The target was a DUF7674 domain-containing protein from Streptomyces. The site was a mostly helical surface with a loop at one edge, where many acidic side chains mixed with polar residues and a few hydrophobic ones.

Target sequence: MGEDIRFVEELVARIPEFGELYENHVFNMGGEALPHVFFGDVTHATVDSYLGTDPDAPDWRATLRFLEEQFERQVTEITEVIVTSFLDHLPFRGEPGHGIVEHLGPLMARKYRELRPTG

The binder was a 126-residue nanobody, with binding loops CDR1, CDR2 and CDR3.

Starting sequence: AVQLQASGGGFVQPGGSLRLSCAASGFTIGYKNMGWFRQAPGKEREFVSAIIGLRANTYYADSVKGRFTISRDNSKNTVYLQMNSLRAEDTATYYCARLPPGRLRRIRLAGSYDVWGQGTQVTVSS

This is the structural model for those sequences.
């Protein structure tokens, strides 16, 4: 089992509200998890939680805290998912939900600025 | 209170079209798993279609594939069933329903759904 798969499973174990998103993802993908694809769903749900548009969405503060913890581990498979499928999928400046960027932990915030130098 | 309200039924000739609506109140459809079922007099409720998760993946009974399209508009908290090329055998009361987590392997079974709308009648007759 790859580190990226373990990372996704740990997210769901720690924040059970992602459970339905994960089950739907696995079902739609033919019975297997694809972490980079699933994290598109994670990002969307996290931004919805931040905006308050779905009271049943997984808590965005808890999600950001978990992601920063995992980023600190410096495991390449995990950081690649976070960078390419979460940080790079956050709303751009001027789009609804961009304000979530101000709440990234220090490691993720530094990586975000590397990805988007102009904000 | 969690409620589903199906509407849009009516009388139509064979080959005609109807669009059914299923509006939710008391919960956000969002990325929930939703389905349509139908029941003709004297028959069991049968699966028609489902829309699954954030990506809105769609599933259909073989008898309606290519003729019916399920869709979702989250801004209206509503699921739709577009029914084209209607046939007499499509005559039924149509119901929408919500599939709770953990039931995806039983997506086609009415007993797996936890919230049901009131039905809307579709009658296809010349």
């Amino acid at each position: 089992m790859g580190e990226d798969i373990r990372f996704v499973e740990e997210l769901v174990a720690r924040i059970p509200e992602f459970g339905e998103l994960y089950e739907n993802h696995v079902f739609n993908m033919g019975g297997e998890a694809l972490p980079h694809v699933f994290f598109g769903d994670v990002t969307h749900a996290t931004v919805d939680s931040y905006l308050g548009t779905d009271p049943d969405a997984p808590d965005w503060r808890a999600t950001l805290r978990f992601l920063e913890e995992q980023f600190e581990r410096q495991v390449t498979e995990i950081t690649e998912v976070i960078v390419t499928s979460f940080l790079d999928h956050l709303p751009f400046r001027g789009e609804p939900g961009h304000g979530i960027v101000e709440h990234l932990g220090p490691l993720m915030a530094r990586k975000y600025r590397e990805l988007r130098p102009t904000g | 209170a969690v409620q589903l309200q199906a509407s849009g039924g009516g009388f139509v000739q064979p080959g005609g079209s109807l669009r059914l609506s299923c509006a939710a109140s008391g919960f956000t459809i969002g990325y929930k798993n939703m389905g349509w079922f139908r029941q003709a007099p004297g028959k069991e409720r049968e699966f028609v279609s489902a829309i699954i998760g954030l990506r809105a993946n769609t599933y259909y009974a073989d008898s309606v594939k290519g003729r019916f399209t399920i869709s979702r508009d989250n801004s209206k908290n509503t699921v739709y069933l577009q029914m084209n090329s209607l046939r007499a055998e499509d005559t039924a009361t149509y119901y929408c329903a919500r599939l709770p987590p953990g039931r995806l392997r039983r997506i086609r079974l009415a007993g797996s759904y936890d919230v049901w709308g009131q039905g809307t009648q579709v009658t296809v007759s010349s």

Residues are numbered sequentially along each chain, not by an antibody scheme. Each mutant was made from, and compared with, the best design so far, called the incumbent. All structures and changes in binding described here were predicted by computation, and none was measured.

## Mutant 1: p.Arg55His

In CDR2, Arg55 formed a salt bridge with target Asp41 and a hydrogen bond to the backbone of target Val37. The binder bearing p.Arg55His was predicted to underperform the incumbent. It could not be placed reliably on the target. Histidine is shorter and usually neutral, so it probably could not replace the salt bridge.

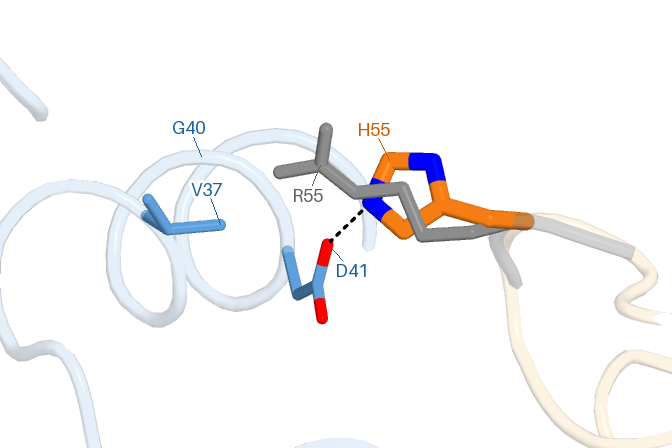
The p.Arg55His site, with the old side chain gray, the new one orange, and target Val37, Gly40 and Asp41 blue. The close-ups each come from a single predicted structure, whose polar contacts are dashed; a bond that most other predictions lack is treated as absent in the text.

## Mutant 2: p.Ile107Phe

Ile107 in CDR3 had no steady contact with the target. In terms of predicted binding, p.Ile107Phe made the binder superior to the incumbent, and it was carried forward.

The new ring packed against target Phe27, suggesting that a larger, aromatic side chain reached surface that isoleucine missed. Elsewhere, binder Thr28 gained contact with target Asp54, while binder Tyr31 lost its hydrogen bond to target His44.

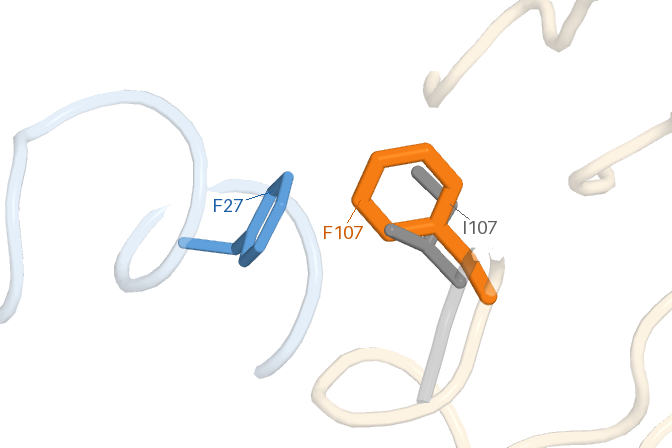
The p.Ile107Phe mutation beside target Phe27.

## Mutant 3: p.Phe27Asn

The binder's own Phe27, in CDR1, only grazed target Asp56. Against the target, the p.Phe27Asn variant was predicted to perform far worse than the incumbent. No dependable complex emerged. So slight a contact does not explain the loss, though the ring may have supported the shape of CDR1.

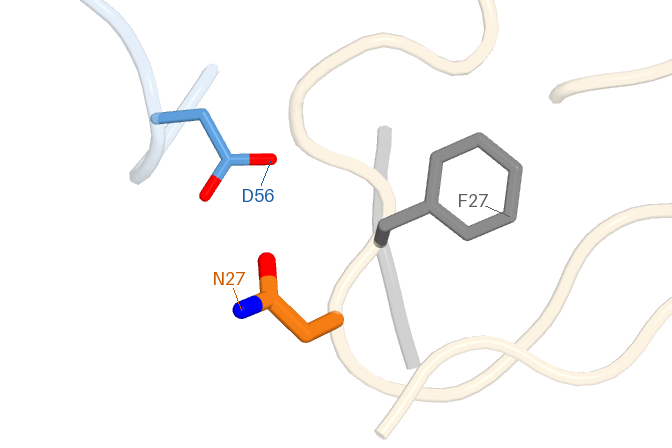
The p.Phe27Asn variant laid onto the earlier design's pose, near target Asp56.

## Mutant 4: p.Leu54Glu

Leu54 in CDR2 rested against target Asp41 and His44. Modelled binding with p.Leu54Glu worsened. The mutant's position was uncertain, but a likely cause was trading hydrophobic packing for a negative charge beside an aspartate.

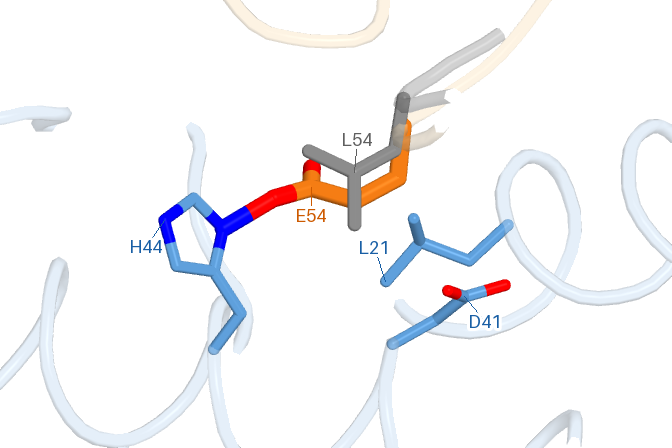
The p.Leu54Glu mutation with target Leu21, Asp41 and His44.

## Mutant 5: p.Tyr31Arg

Tyr31 in CDR1 lay against target Leu21, and its backbone hydrogen-bonded to target Asn24. With p.Tyr31Arg, computed binding deteriorated sharply relative to the incumbent. There was no reliable bound structure to inspect. A positive charge might seem to suit an acidic site, but arginine probably could not reproduce the ring's packing.

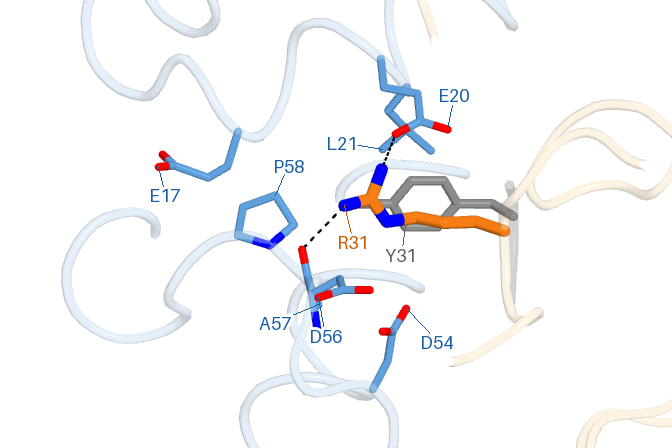
The p.Tyr31Arg mutation amid target residues including Glu20, Leu21, Asp54 and Asp56.

## Mutant 6: p.Leu99Tyr

Leu99 in CDR3 made only glancing contact with target Glu20. With p.Leu99Tyr, the nanobody was predicted to be a much poorer binder than the incumbent. Its placement was unresolved, and the contacts offer no explanation. Perhaps the bulkier ring disturbed the base of CDR3.

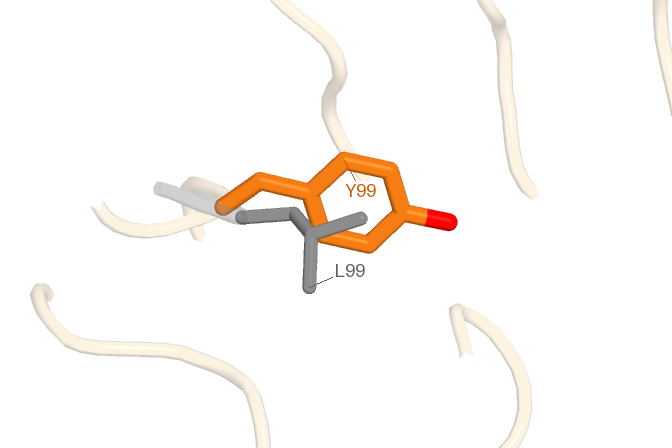
The p.Leu99Tyr variant overlaid on the earlier design's pose, with no target residue close enough to draw.

## Mutant 7: p.Arg55Tyr

Binder Arg55 still held target Asp41 and the backbone of target Val37. The binder bearing p.Arg55Tyr underperformed the incumbent by a wide margin in the prediction. It found no convincing position on the target. As with histidine, a ring capable of hydrogen bonding seemed a poor substitute for a flexible, positively charged side chain.

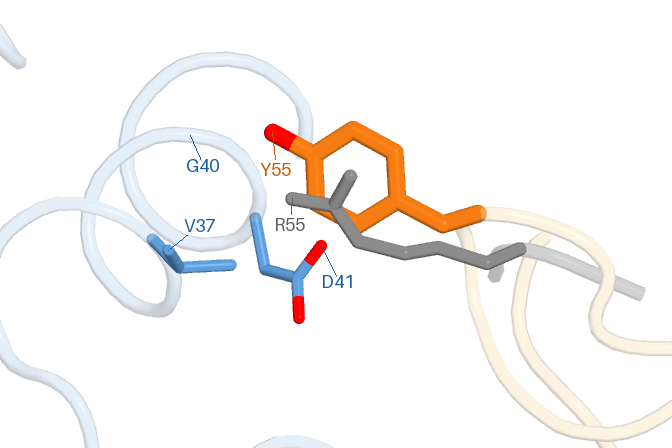
The p.Arg55Tyr mutation with target Val37, Gly40 and Asp41.

## Mutant 8: p.Tyr59Asp

Tyr59 in CDR2 leaned on target Phe27. For binding the target, p.Tyr59Asp was expected to make the binder inferior to the incumbent. The new contacts could not be established, but a short, charged side chain was probably a poor partner for that hydrophobic ring.

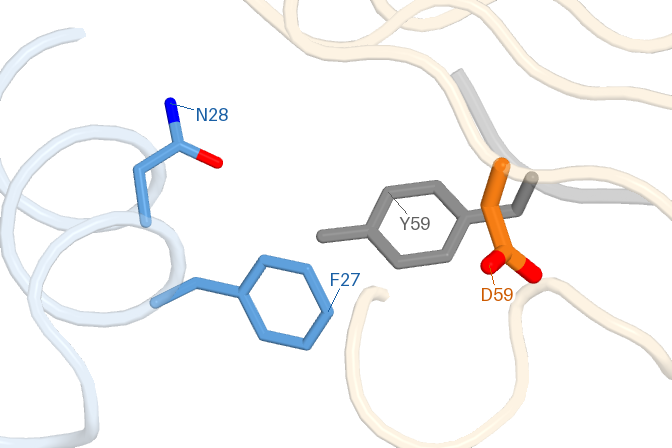
The p.Tyr59Asp mutation near target Phe27 and Asn28.

## Mutant 9: p.Leu104Phe

Leu104 in CDR3 nestled among target Glu23, Asn24 and Phe27. The p.Leu104Phe variant performed far worse than the incumbent in the modelling. No trustworthy arrangement of the two chains appeared. Phenylalanine kept the hydrophobic character, so size or shape was the likelier problem.

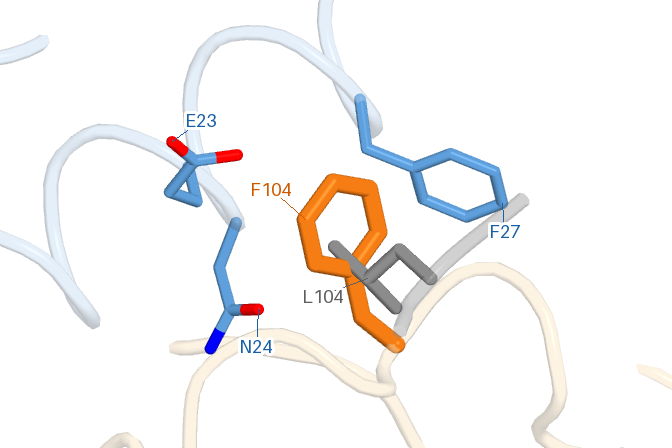
The p.Leu104Phe mutation among target Glu23, Asn24 and Phe27.

## Mutant 10: p.Leu104Asn

The same leucine, touching target Glu23, Asn24 and Phe27, was changed to asparagine. Predicted binding with p.Leu104Asn worsened greatly. The complex was again uncertain. Asparagine branches like leucine but is polar, which suggests that a similar outline was not enough.

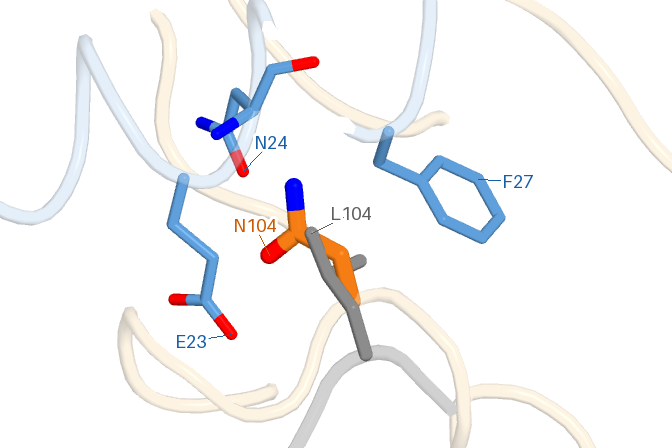
The p.Leu104Asn variant superposed on the earlier design's pose, with target Glu23, Asn24 and Phe27.

## Mutant 11: p.Leu104His

Here histidine replaced the leucine that sat against target Glu23, Asn24 and Phe27. Relative to the incumbent, computed binding with p.Leu104His deteriorated steeply. No clear binding mode was found. A flat, polar ring plausibly matched neither the shape nor the greasiness of leucine.

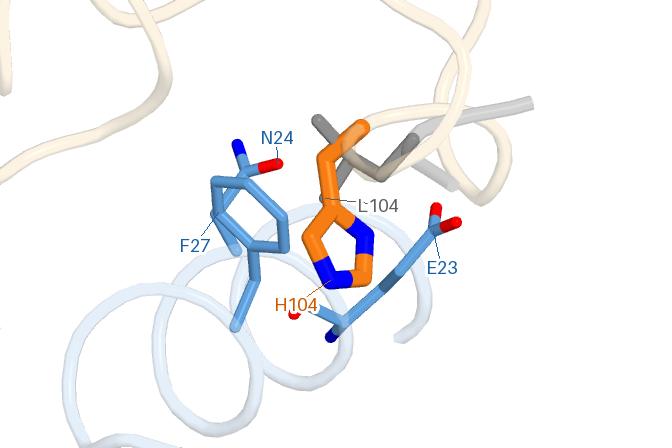
The p.Leu104His variant laid onto the earlier design's pose, beside target Glu23, Asn24 and Phe27.

## Mutant 12: p.Gly30Lys

Gly30 in CDR1 just brushed target Asp54. With p.Gly30Lys, the nanobody was predicted to be a far better binder than the incumbent, and it took over that role.

Lys30 formed a salt bridge with target Asp48, and both packed against and hydrogen-bonded to target His44. Its long, positively tipped chain apparently reached partners that glycine could not. Its neighbours may have contributed too: binder Thr28 gained a hydrogen bond to target Asp54, and binder Tyr31 packed against that same residue. Binder Lys32 switched its salt bridge from target Asp56 to Glu20.

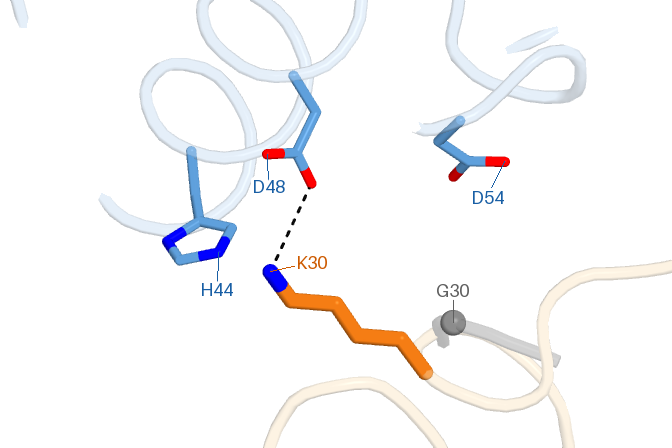
The p.Gly30Lys mutation with target His44, Asp48 and Asp54.

## Mutant 13: p.Lys30Ala

The binder's new Lys30, engaged with target His44 and Asp48, was trimmed to alanine. The binder bearing p.Lys30Ala was predicted to fall far short of the incumbent. Ala30 made no lasting target contact, supporting the idea that lysine's advantage came from its reach and charge rather than simply from removing glycine.

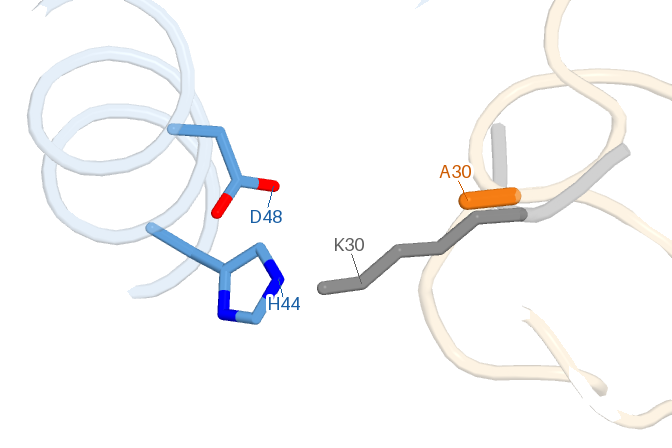
The p.Lys30Ala mutation near target His44 and Asp48.

## Mutant 14: p.Tyr59Ile

Binder Tyr59 still rested on target Phe27. In terms of modelled binding, p.Tyr59Ile made the binder superior to the incumbent, and it was kept.

Ile59 packed against the same ring, while binder Thr28 lost its hydrogen bond to target Asp54. These contacts do not explain the gain. Taken with the aspartate mutant, it suggests that this position needed nonpolar surface, which did not have to be aromatic.

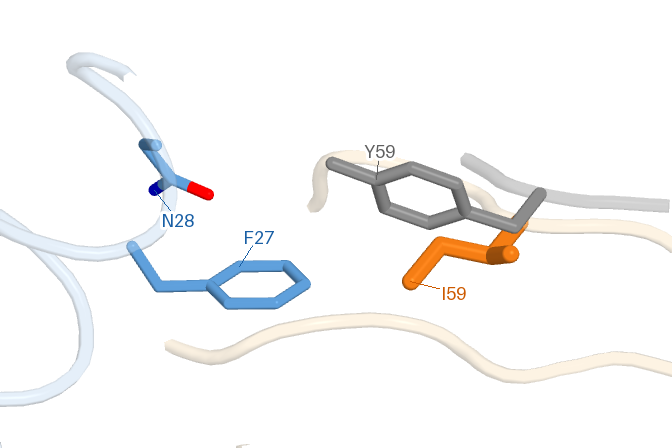
The p.Tyr59Ile mutation beside target Phe27 and Asn28.

## Mutant 15: p.Leu104Lys

Binder Leu104 packed against target Glu23, Asn24 and Phe27, and its backbone now also hydrogen-bonded to that glutamate. Against the target, the p.Leu104Lys variant was expected to perform far worse than the incumbent. It could not be positioned with confidence. Any attraction to the glutamate seemingly failed to make up for losing leucine's compact hydrophobic fit.

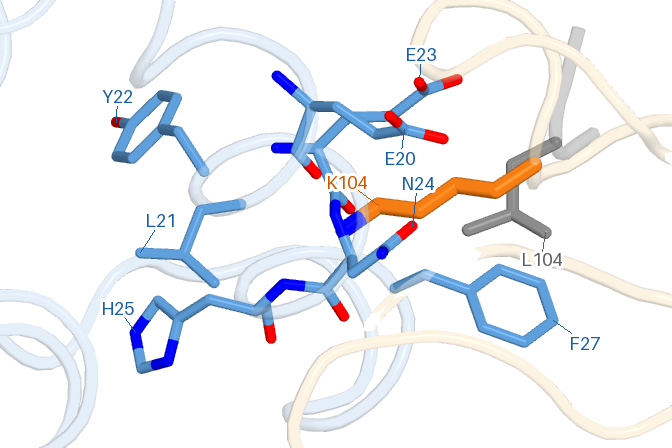
The p.Leu104Lys variant overlaid on the earlier design's pose, with target residues including Glu20, Glu23, Asn24 and Phe27.

## Mutant 16: p.Gly53Asn

Gly53 in CDR2 lightly touched target Asn24. Computed binding with p.Gly53Asn worsened greatly. Yet Asn53 packed against target Asn24, and binder Thr28 regained its hydrogen bond to target Asp54, so the contacts do not account for the result. A side chain here may have crowded the interface or strained the loop.

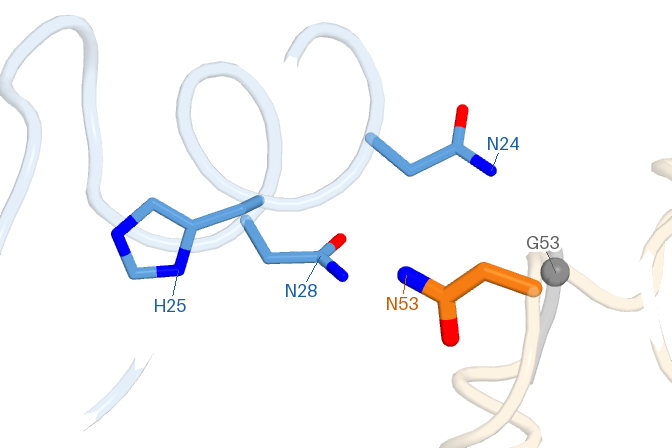
The p.Gly53Asn mutation with target Asn24, His25 and Asn28.

## The resulting design

The best design of the series carried p.Gly30Lys + p.Tyr59Ile + p.Ile107Phe. It was predicted to bind far better than the start, with a confidently modelled interface.

Final sequence: AVQLQASGGGFVQPGGSLRLSCAASGFTIKYKNMGWFRQAPGKEREFVSAIIGLRANTIYADSVKGRFTISRDNSKNTVYLQMNSLRAEDTATYYCARLPPGRLRRFRLAGSYDVWGQGTQVTVSS

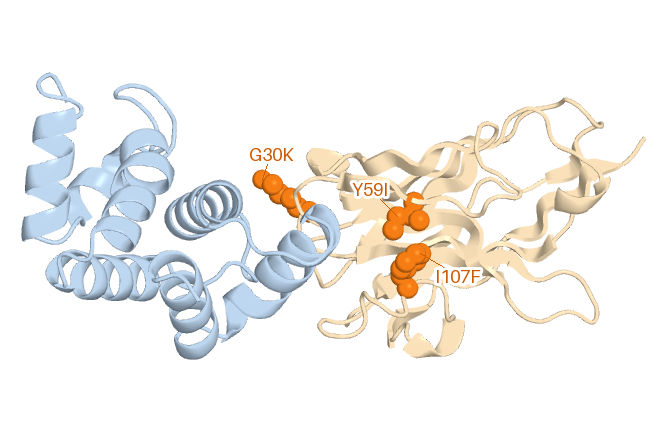
The whole final complex, with the target pale blue, the binder pale orange, and side chains that differ from the start as orange spheres.

## What this target wants

The predictions favored long, positive side chains aimed at particular acids: binder Lys30 at target Asp48 and binder Arg55 at target Asp41. Around target Phe27, they favored a hydrophobic group of binder residues, with isoleucine at 59, phenylalanine at 107 and leucine at 104, where every replacement tried fared far worse. Near target Leu21, they favored keeping the binder's aromatic Tyr31 and aliphatic Leu54.

They argued against putting charges at binder packing positions 31, 54, 59 and 104, even the positive ones tried against this acidic site. They also favored leaving binder Phe27, Gly53 and Leu99 alone. These residues hardly touched the target, yet the one substitution tried at each carried a large predicted cost.